The target was thioredoxin, with the sequence: MSDHIKTVTDASFEQDVINSSKPVLVDFWAEWCGPCRALTPILEEVAATHSKDMTFAKINIDENPQAPAKFGVMSIPTLILFKNGQVEAVKMGLLSKSQLSAFVESNL

The starting minibinder had the sequence: GEEEKKLRRIKEKLKEMAKEIFERMAKELGADIELYGVNVQLSRDSDGEYNFTVLLALEMPNGEMSEEDEEKLRRIHKRIVEVAREYLKQQ

This is the structural model for those sequences.
């Protein structure tokens, strides 16, 4: 896994995401989900460019069922951007690198 | 045990129902979204009430989902939850 993407759990979510001083983009994913796995290398590329301005995180929904329930996640992959502990934006589905870069850059 | 077997059976039934509803409604609504798989979490609390979540793993061959398709997905997911809740009342 990339040095630029943090693994988050239900137990760490408050500290790692809600209380973060930087915006946090959280990837909700599962091992059995092919499209989720396809998003990972794209997320890694964008994170390498923007990690100083935004925290990039992944949470496995099979191992961590509380966060997806709390934030109303209905599909995967889903990216949720948190700023100051609040949901700022939600993107569903597999994004291209250009789509993900544009999304991140517009929310810096 | 028997409770664990019952929960697994109900979970599998909910997955089947979710897939059927998704496929039917996506076609009816003309949604450009495809289902890759379904995740169901199911438990029973101390009051005997079922708690569940349904997550839809989607194939999006052309990237970002349109606002129109997002609304269709919300409608499909809502229907899946409604049907699941009704089914669970009988269990």
């Amino acid at each position: 896994m990339s040095d630029h993407i943090k693994t988050v759990t239900d137990a760490s979510f408050e500290q790692d995401v809600i209380n973060s001083s930087k915006p946090v983009l959280v990837d909700f994913w599962a091992e059995w989900c092919g499209p989720c796995r396809a998003l990972t290398p794209i997320l890694e590329e964008v994170a390498a460019t923007h990690s100083k301005d935004m925290t990039f995180a992944k949470i496995n929904i099979d191992e961590n069922p509380q966060a997806p329930a709390k934030f109303g996640v209905m599909s995967i992959p889903t990216l949720i951007l948190f700023k100051n502990g609040q949901v700022e934006a939600v993107k569903m589905g597999l994004l291209s690198k250009s789509q993900l870069s544009a999304f991140v850059e517009s929310n810096l | 045990g028997e409770e664990e077997k019952k929960l697994r059976r109900i979970k599998e039934k909910l997955k089947e129902m979710a897939k059927e509803i998704f496929e039917r409604m996506a076609k009816e609504l003309g949604a450009d979204i495809e289902l890759y798989g379904v995740n169901v979490q199911l438990s029973r609390d101390s009051d005997g009430e079922y708690n569940f979540t349904v997550l839809l793993a989607l194939e999006m061959p052309n990237g970002e989902m349109s606002e129109e398709d997002e609304e269709k997905l919300r409608r499909i997911h809502k229907r899946i939850v409604e049907v699941a809740r009704e089914y669970l009342k009988q269990q």

All structures and effects described here were computed, and none was measured by experiment.

Trial 1 made the substitution L58->Q in the binder's second strand, and predicted affinity decreased. The leucine had rested against target S75 while its backbone hydrogen-bonded to that of target I76. Glutamine kept the backbone bond but lost the side-chain contact, and a new contact between binder E59 and target P35 did not compensate. This suggested that the position contributed nonpolar packing as well as strand pairing. The starting design remained the incumbent.

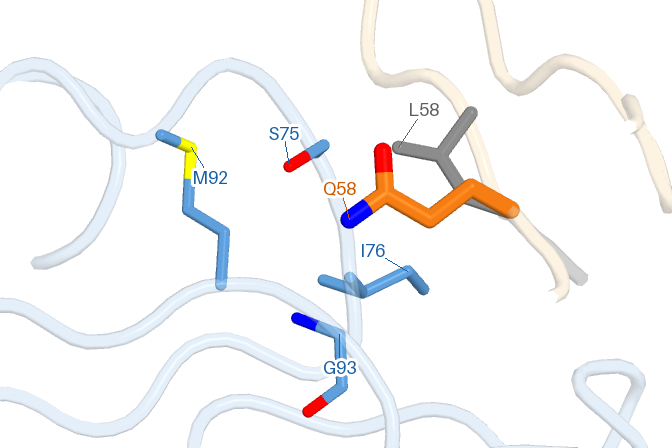
L58->Q beside target S75, I76, M92 and G93, with the old side chain in gray, the new one in orange and target residues in blue. Only one of the repeated predictions is pictured each time, with dashes for its possible hydrogen bonds; some don't hold up in repeat predictions, and the text doesn't count them.

Trial 2, Y36->S/M65->V, ranked lower than the incumbent. In the binder's first strand, Y36 had covered target C33, G34 and P35 and hydrogen-bonded to the G34 backbone, whereas serine only grazed P35. In the loop after the second strand, valine turned a faint contact with target M92 into packing and a backbone hydrogen bond. Losing the ring probably outweighed that gain, although the substitutions were not separated.

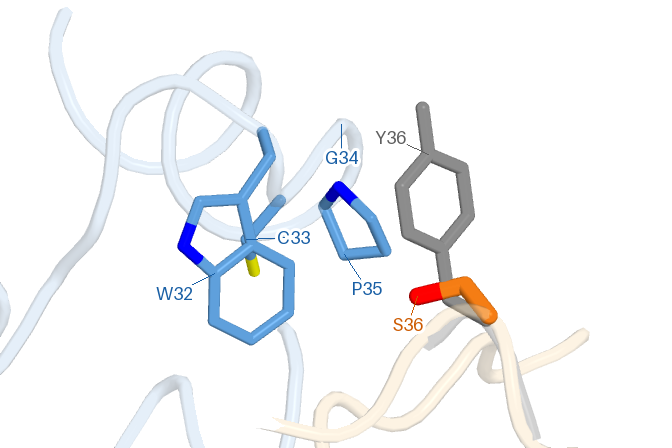
Y36->S with target W32, C33, G34 and P35.

In trial 3, Q41->L improved predicted binding. This first-strand glutamine had made only marginal contact with target I61, D62 and P65, while leucine settled against P65. A nonpolar side chain plausibly suited the proline ring better than an amide, which is costly to remove from water without a hydrogen-bond partner. The variant became the incumbent.

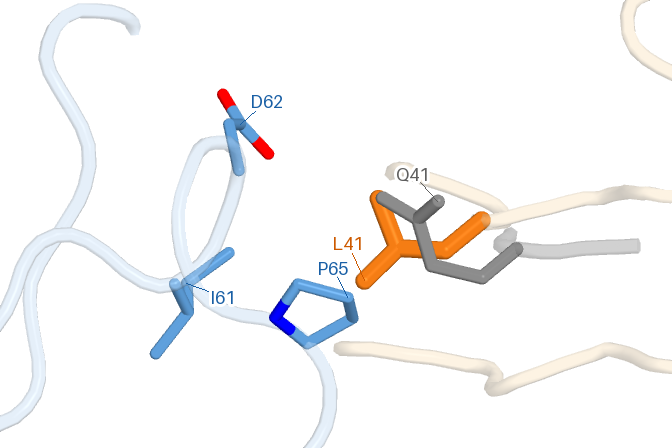
Q41->L near target I61, D62 and P65.

Trial 4 introduced L73->F/R74->W into the binder's second helix and left predicted binding essentially unchanged. Both original residues had leaned on target M74. Tryptophan stayed there, while phenylalanine met target S75 and M92 instead. Elsewhere some contacts formed, including binder T53 with target M74, and others disappeared, including binder L41 with target P65. The larger rings appeared to redistribute packing without a net benefit, and neither was kept.

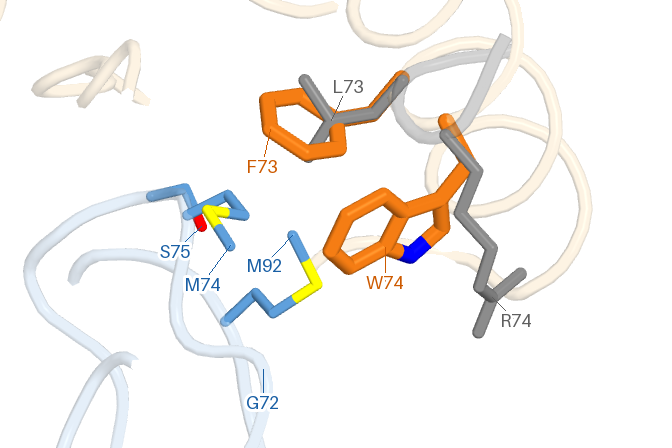
L73->F/R74->W with target G72, M74, S75 and M92.

Trial 5 tested T53->M/L55->F in the second strand, and predicted affinity increased. Threonine had scarcely reached target A69, but the longer methionine lay against both P68 and A69. Phenylalanine retained the leucine's contacts with target I61 and V73, gave up M74 and added W32 and P68. Binder L41 meanwhile shifted from target P65 to D62. Fuller coverage of this largely hydrophobic patch was the likely benefit, though neither substitution could be credited alone. Both were carried forward.

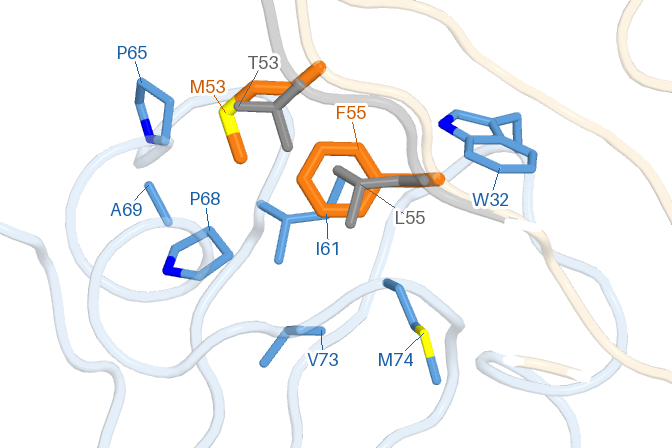
T53->M/L55->F among target W32, I61, P65, P68, A69, V73 and M74.

The pair in trial 6, M53->R/G63->L, was predicted to be damaging. Arginine still touched target A69 but lost the methionine's contact with P68. The leucine in the binder's loop brushed target M92, L94, L95 and Q99 without seating firmly, where glycine had only skimmed Q99. The cause could have been a charge on a nonpolar patch, the loss of glycine's backbone freedom, or both. The incumbent stood.

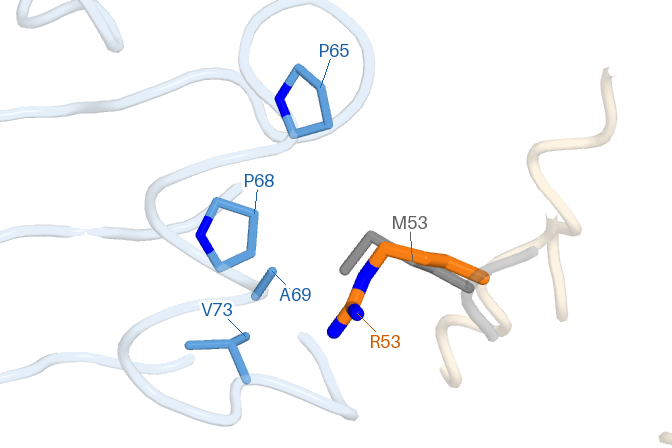
M53->R beside target P65, P68, A69 and V73.

Trial 7, I33->L, ranked about level with the incumbent. Neither isomer made a lasting target contact from this binder loop position, consistent with a conservative change away from the interface. Binder M60 picked up a contact with target G93 to no evident effect, and the substitution was not retained.

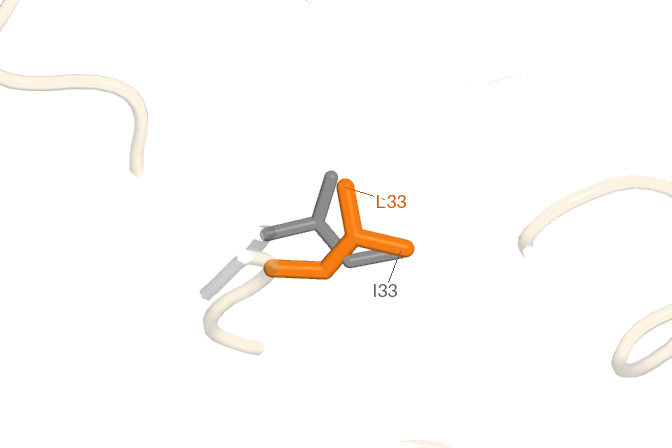
I33->L, with no target residue near enough to be drawn.

With E59->V/M60->A in trial 8, predicted binding was improved. At the end of the second strand, valine sat against target P35, which glutamate had hardly touched. Alanine made no steady contact, giving up the methionine's slight one with target L94. Farther along the binder's loop, N62 and E64 gained backbone hydrogen bonds to target Q99, and E64 also packed against target K91. Binder L56 and A57 lost their packing with target S75 and I76, respectively. A nonpolar partner for the proline and a resettled loop were both plausible contributors, and the pair entered the incumbent together.

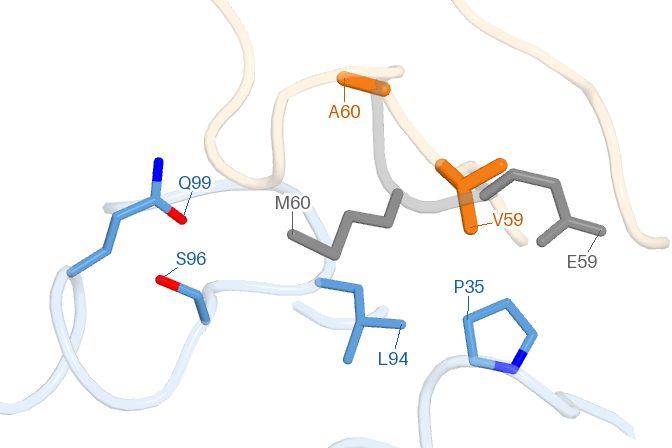
E59->V/M60->A with target P35, L94, S96 and Q99.

Trial 9 combined A57->I/N62->D, and predicted affinity decreased sharply. The second-strand alanine had fitted against target W32 and C33, whereas isoleucine contacted W32 and P35. Aspartate lost the asparagine's backbone hydrogen bond to target Q99. Although some contacts formed elsewhere, the bonds from binder N39 to target D62 and from binder E64 to target Q99 also vanished. Extra bulk at binder position 57 may have shifted the fit, but this trial could not distinguish that from the new loop charge. Both substitutions were dropped.

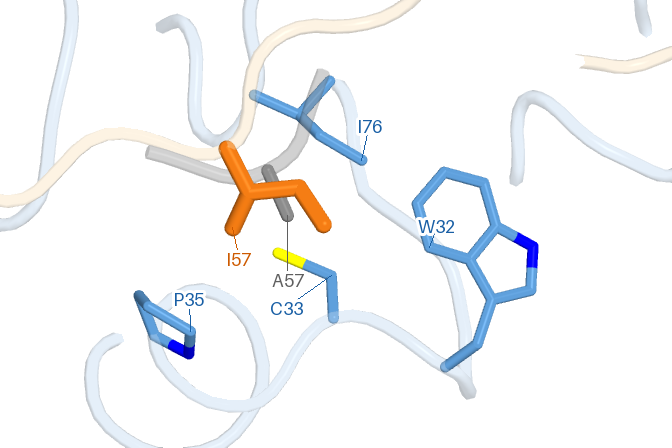
A57->I facing target W32, C33, P35 and I76.

Trial 10 made the single substitution A57->L, which ranked far lower than the incumbent. Leucine kept the contacts with target W32 and C33 and even added I76. However, binder N39 again lost its hydrogen bond to target D62, and binder N62 and E64 lost their links to target Q99 and L95, respectively. The likeliest reading was that the site had room for little more than a methyl group, so that a larger side chain gained local contact by disturbing the wider interface. Alanine stayed.

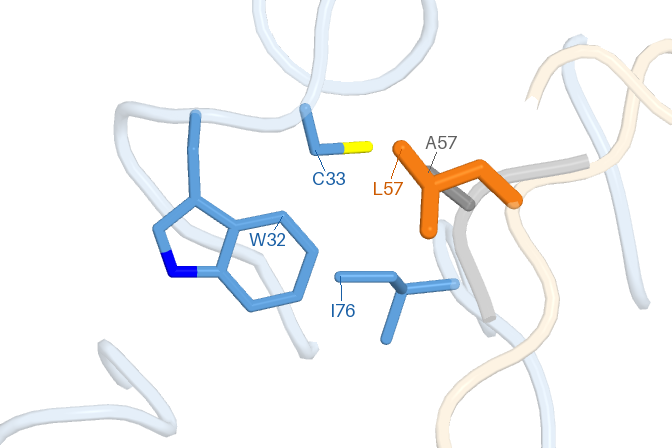
A57->L facing target W32, C33 and I76.

In trial 11, L56->F was predicted to be tolerated, with no clear gain. The backbone hydrogen bonds pairing this second-strand residue with target M74 and I76 persisted, and the ring added contact with target S75. Other changes went both ways, with binder V59 reaching target L94 and binder E64 losing its bond to target Q99, for example. The position seemed to act mainly through its backbone, and the incumbent kept leucine.

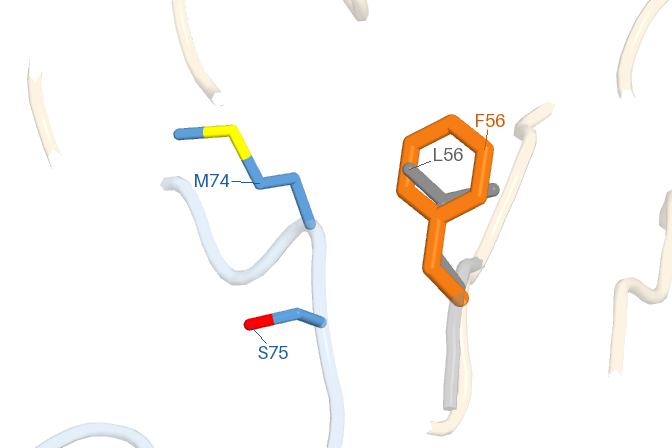
L56->F alongside target M74 and S75.

Trial 12, M65->G, reduced predicted binding. In the incumbent, this loop methionine both packed against target M92 and shared a backbone hydrogen bond with it. Glycine held no stable contact. Binder G63 took over the backbone bonding to M92, but binder E64 lost its packing against target K91 and L95, and binder V59 left target P35. Removing the side chain probably cost the loop an anchor and made it more flexible. The substitution was discarded.

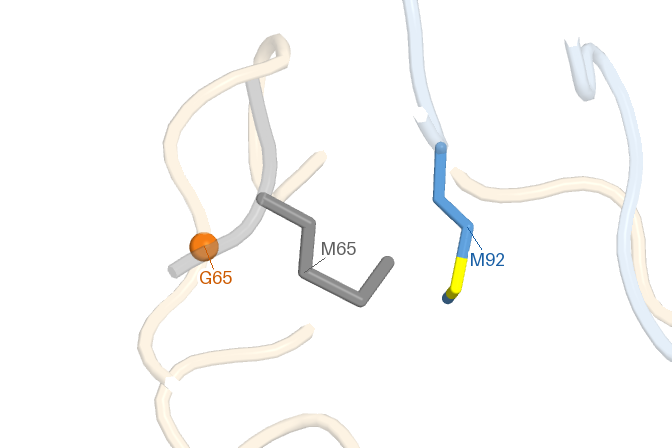
M65->G next to target M92.

After Y36->F in trial 13, predicted affinity was about the same. Tyrosine had covered target G34 and P35, and phenylalanine kept the P35 contact. The starting design's hydrogen bond to G34 was already absent from the incumbent, so the hydroxyl apparently had little to contribute. Tyrosine was retained.

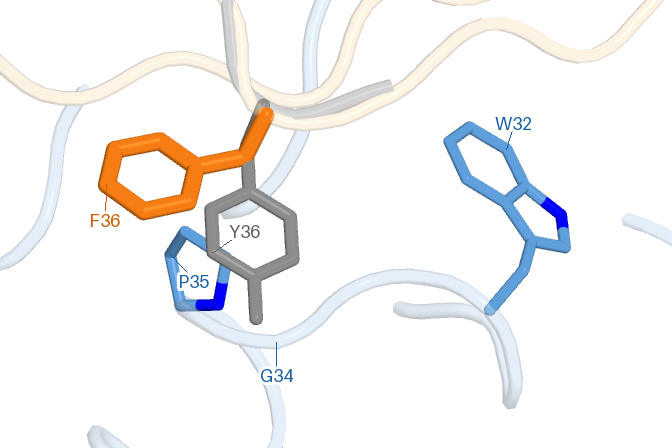
Y36->F near target W32, G34 and P35.

Trial 14 brought in M53->E/N62->Y, and predicted binding was greatly reduced. Glutamate kept only a trace of the methionine's contact with target A69. Tyrosine lay against target L94 but gave up the backbone hydrogen bond to target Q99, and binder E64 and M65 lost their backbone bonds to target Q99 and M92, respectively. A carboxylate beside a nonpolar surface and a disrupted loop were both credible causes, with their shares unresolved. The incumbent was unchanged.

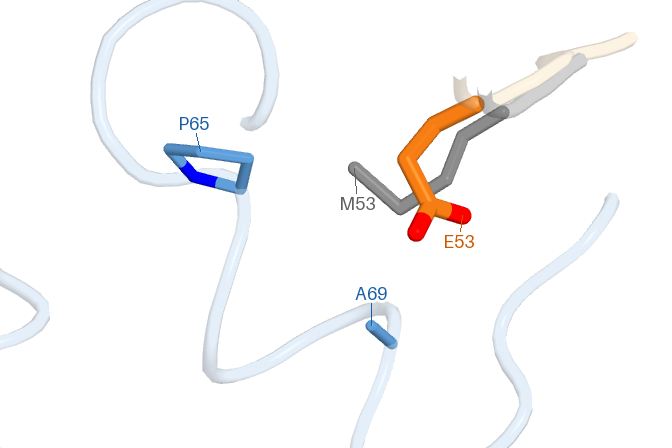
M53->E beside target P65 and A69.

The substitution in trial 15, L56->V, made no appreciable difference to predicted binding. Like phenylalanine before it, valine preserved the backbone pairing with target M74 and I76 and added contact with S75. Similar results for a smaller and a larger hydrophobic residue supported the view that strand pairing mattered more here than side-chain size. Valine was not adopted.

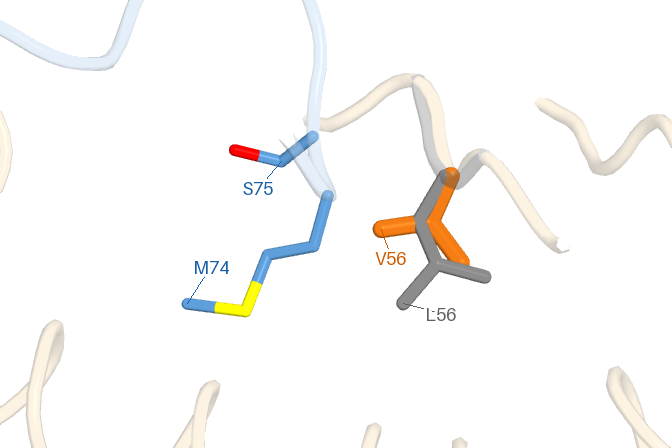
L56->V alongside target M74 and S75.

Trial 16, M65->F/L73->I, ranked roughly even with the incumbent. Phenylalanine lost the backbone hydrogen bond to target M92 but kept the packing there and extended it to G93. In the binder's helix, isoleucine retained contact with target M74 and added M92. These gains may have balanced the losses, which included binder F55's contact with target V73. The contrast with glycine suggested that hydrophobic bulk at binder position 65 mattered more than methionine itself. Neither substitution was carried forward.

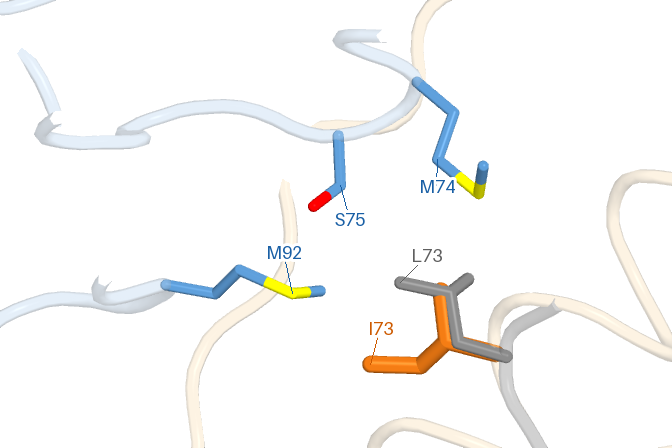
L73->I with target M74, S75 and M92.

In trial 17, Y36->I was predicted to be neutral. Isoleucine, like phenylalanine, gave up target G34 but stayed against P35. An aromatic ring therefore seemed dispensable so long as a nonpolar side chain covered the proline, which serine had failed to do. The incumbent again kept tyrosine.

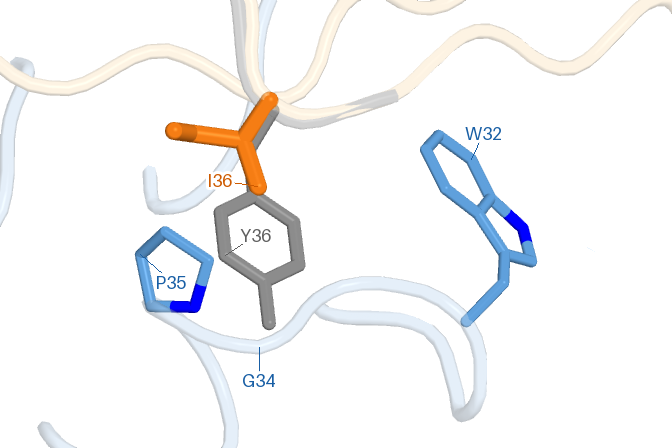
Y36->I near target W32, G34 and P35.

Trial 18 tested L41->K/A57->W, a pair predicted to be severely damaging. Binder L41 had touched target D62, and binder A57 had sat against target W32 and C33. The variant could not be placed reliably on the target, so there were no new contacts to interpret. Crowding by tryptophan would fit the isoleucine and leucine results at position 57, although a contribution from lysine could not be excluded. The pair was rejected.

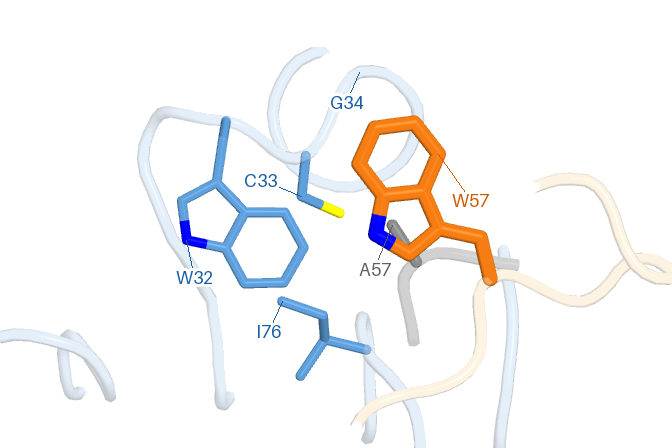
A57->W with target W32, C33, G34 and I76.

The best design overall was the incumbent established in trial 8, carrying Q41->L/T53->M/L55->F/E59->V/M60->A. It ranked far higher than the starting design, and its interface was predicted with confidence. Its sequence was: GEEEKKLRRIKEKLKEMAKEIFERMAKELGADIELYGVNVLLSRDSDGEYNFMVFLALVAPNGEMSEEDEEKLRRIHKRIVEVAREYLKQQ

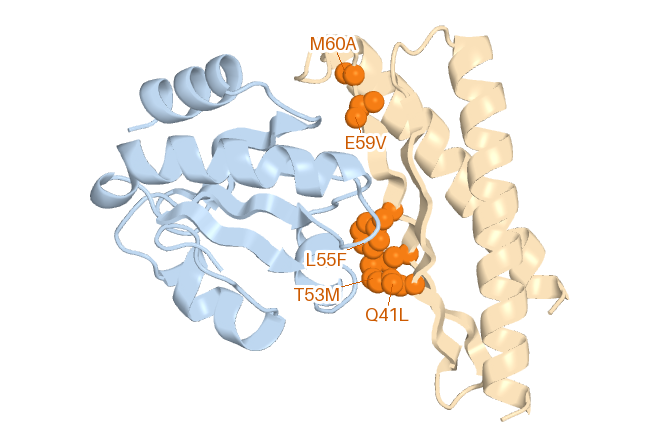
The whole final complex, with the target in pale blue, the binder in pale orange and side chains that differ from the start as orange spheres.

The predictions favored a binder strand paired with target M74 and I76 through the backbones of positions 56 and 58, with nonpolar side chains sized to each site. Binder position 56 accepted leucine, valine or phenylalanine, while 58 preferred leucine to glutamine. Between them, position 57 did best as alanine against target W32 and C33, and every variant with a larger residue there ranked far lower. Around this core, the predictions favored leucine at binder position 41, methionine at 53 together with phenylalanine at 55 over target W32, I61, P68, A69 and V73, and valine at 59 against target P35, accompanied by alanine at 60. The same proline was served about equally by tyrosine, phenylalanine or isoleucine at binder position 36.

The favored interface also held a hydrogen bond from binder N39 to target D62 and a salt bridge from binder E64 to target K91. The backbone of binder loop 62 to 65 bonded to target M92, L94 and Q99, supported by a sizeable hydrophobic residue at 65. From the binder's helix, E70 met target M92, while L73, R74 and H77 surrounded target M74. The predictions argued most directly against bulk at binder position 57, glutamine at 58 and glycine at 65. With less certainty, because the evidence came from paired substitutions, they also disfavored a charge at 53, serine at 36 and the replacements tried for binder N62 and G63.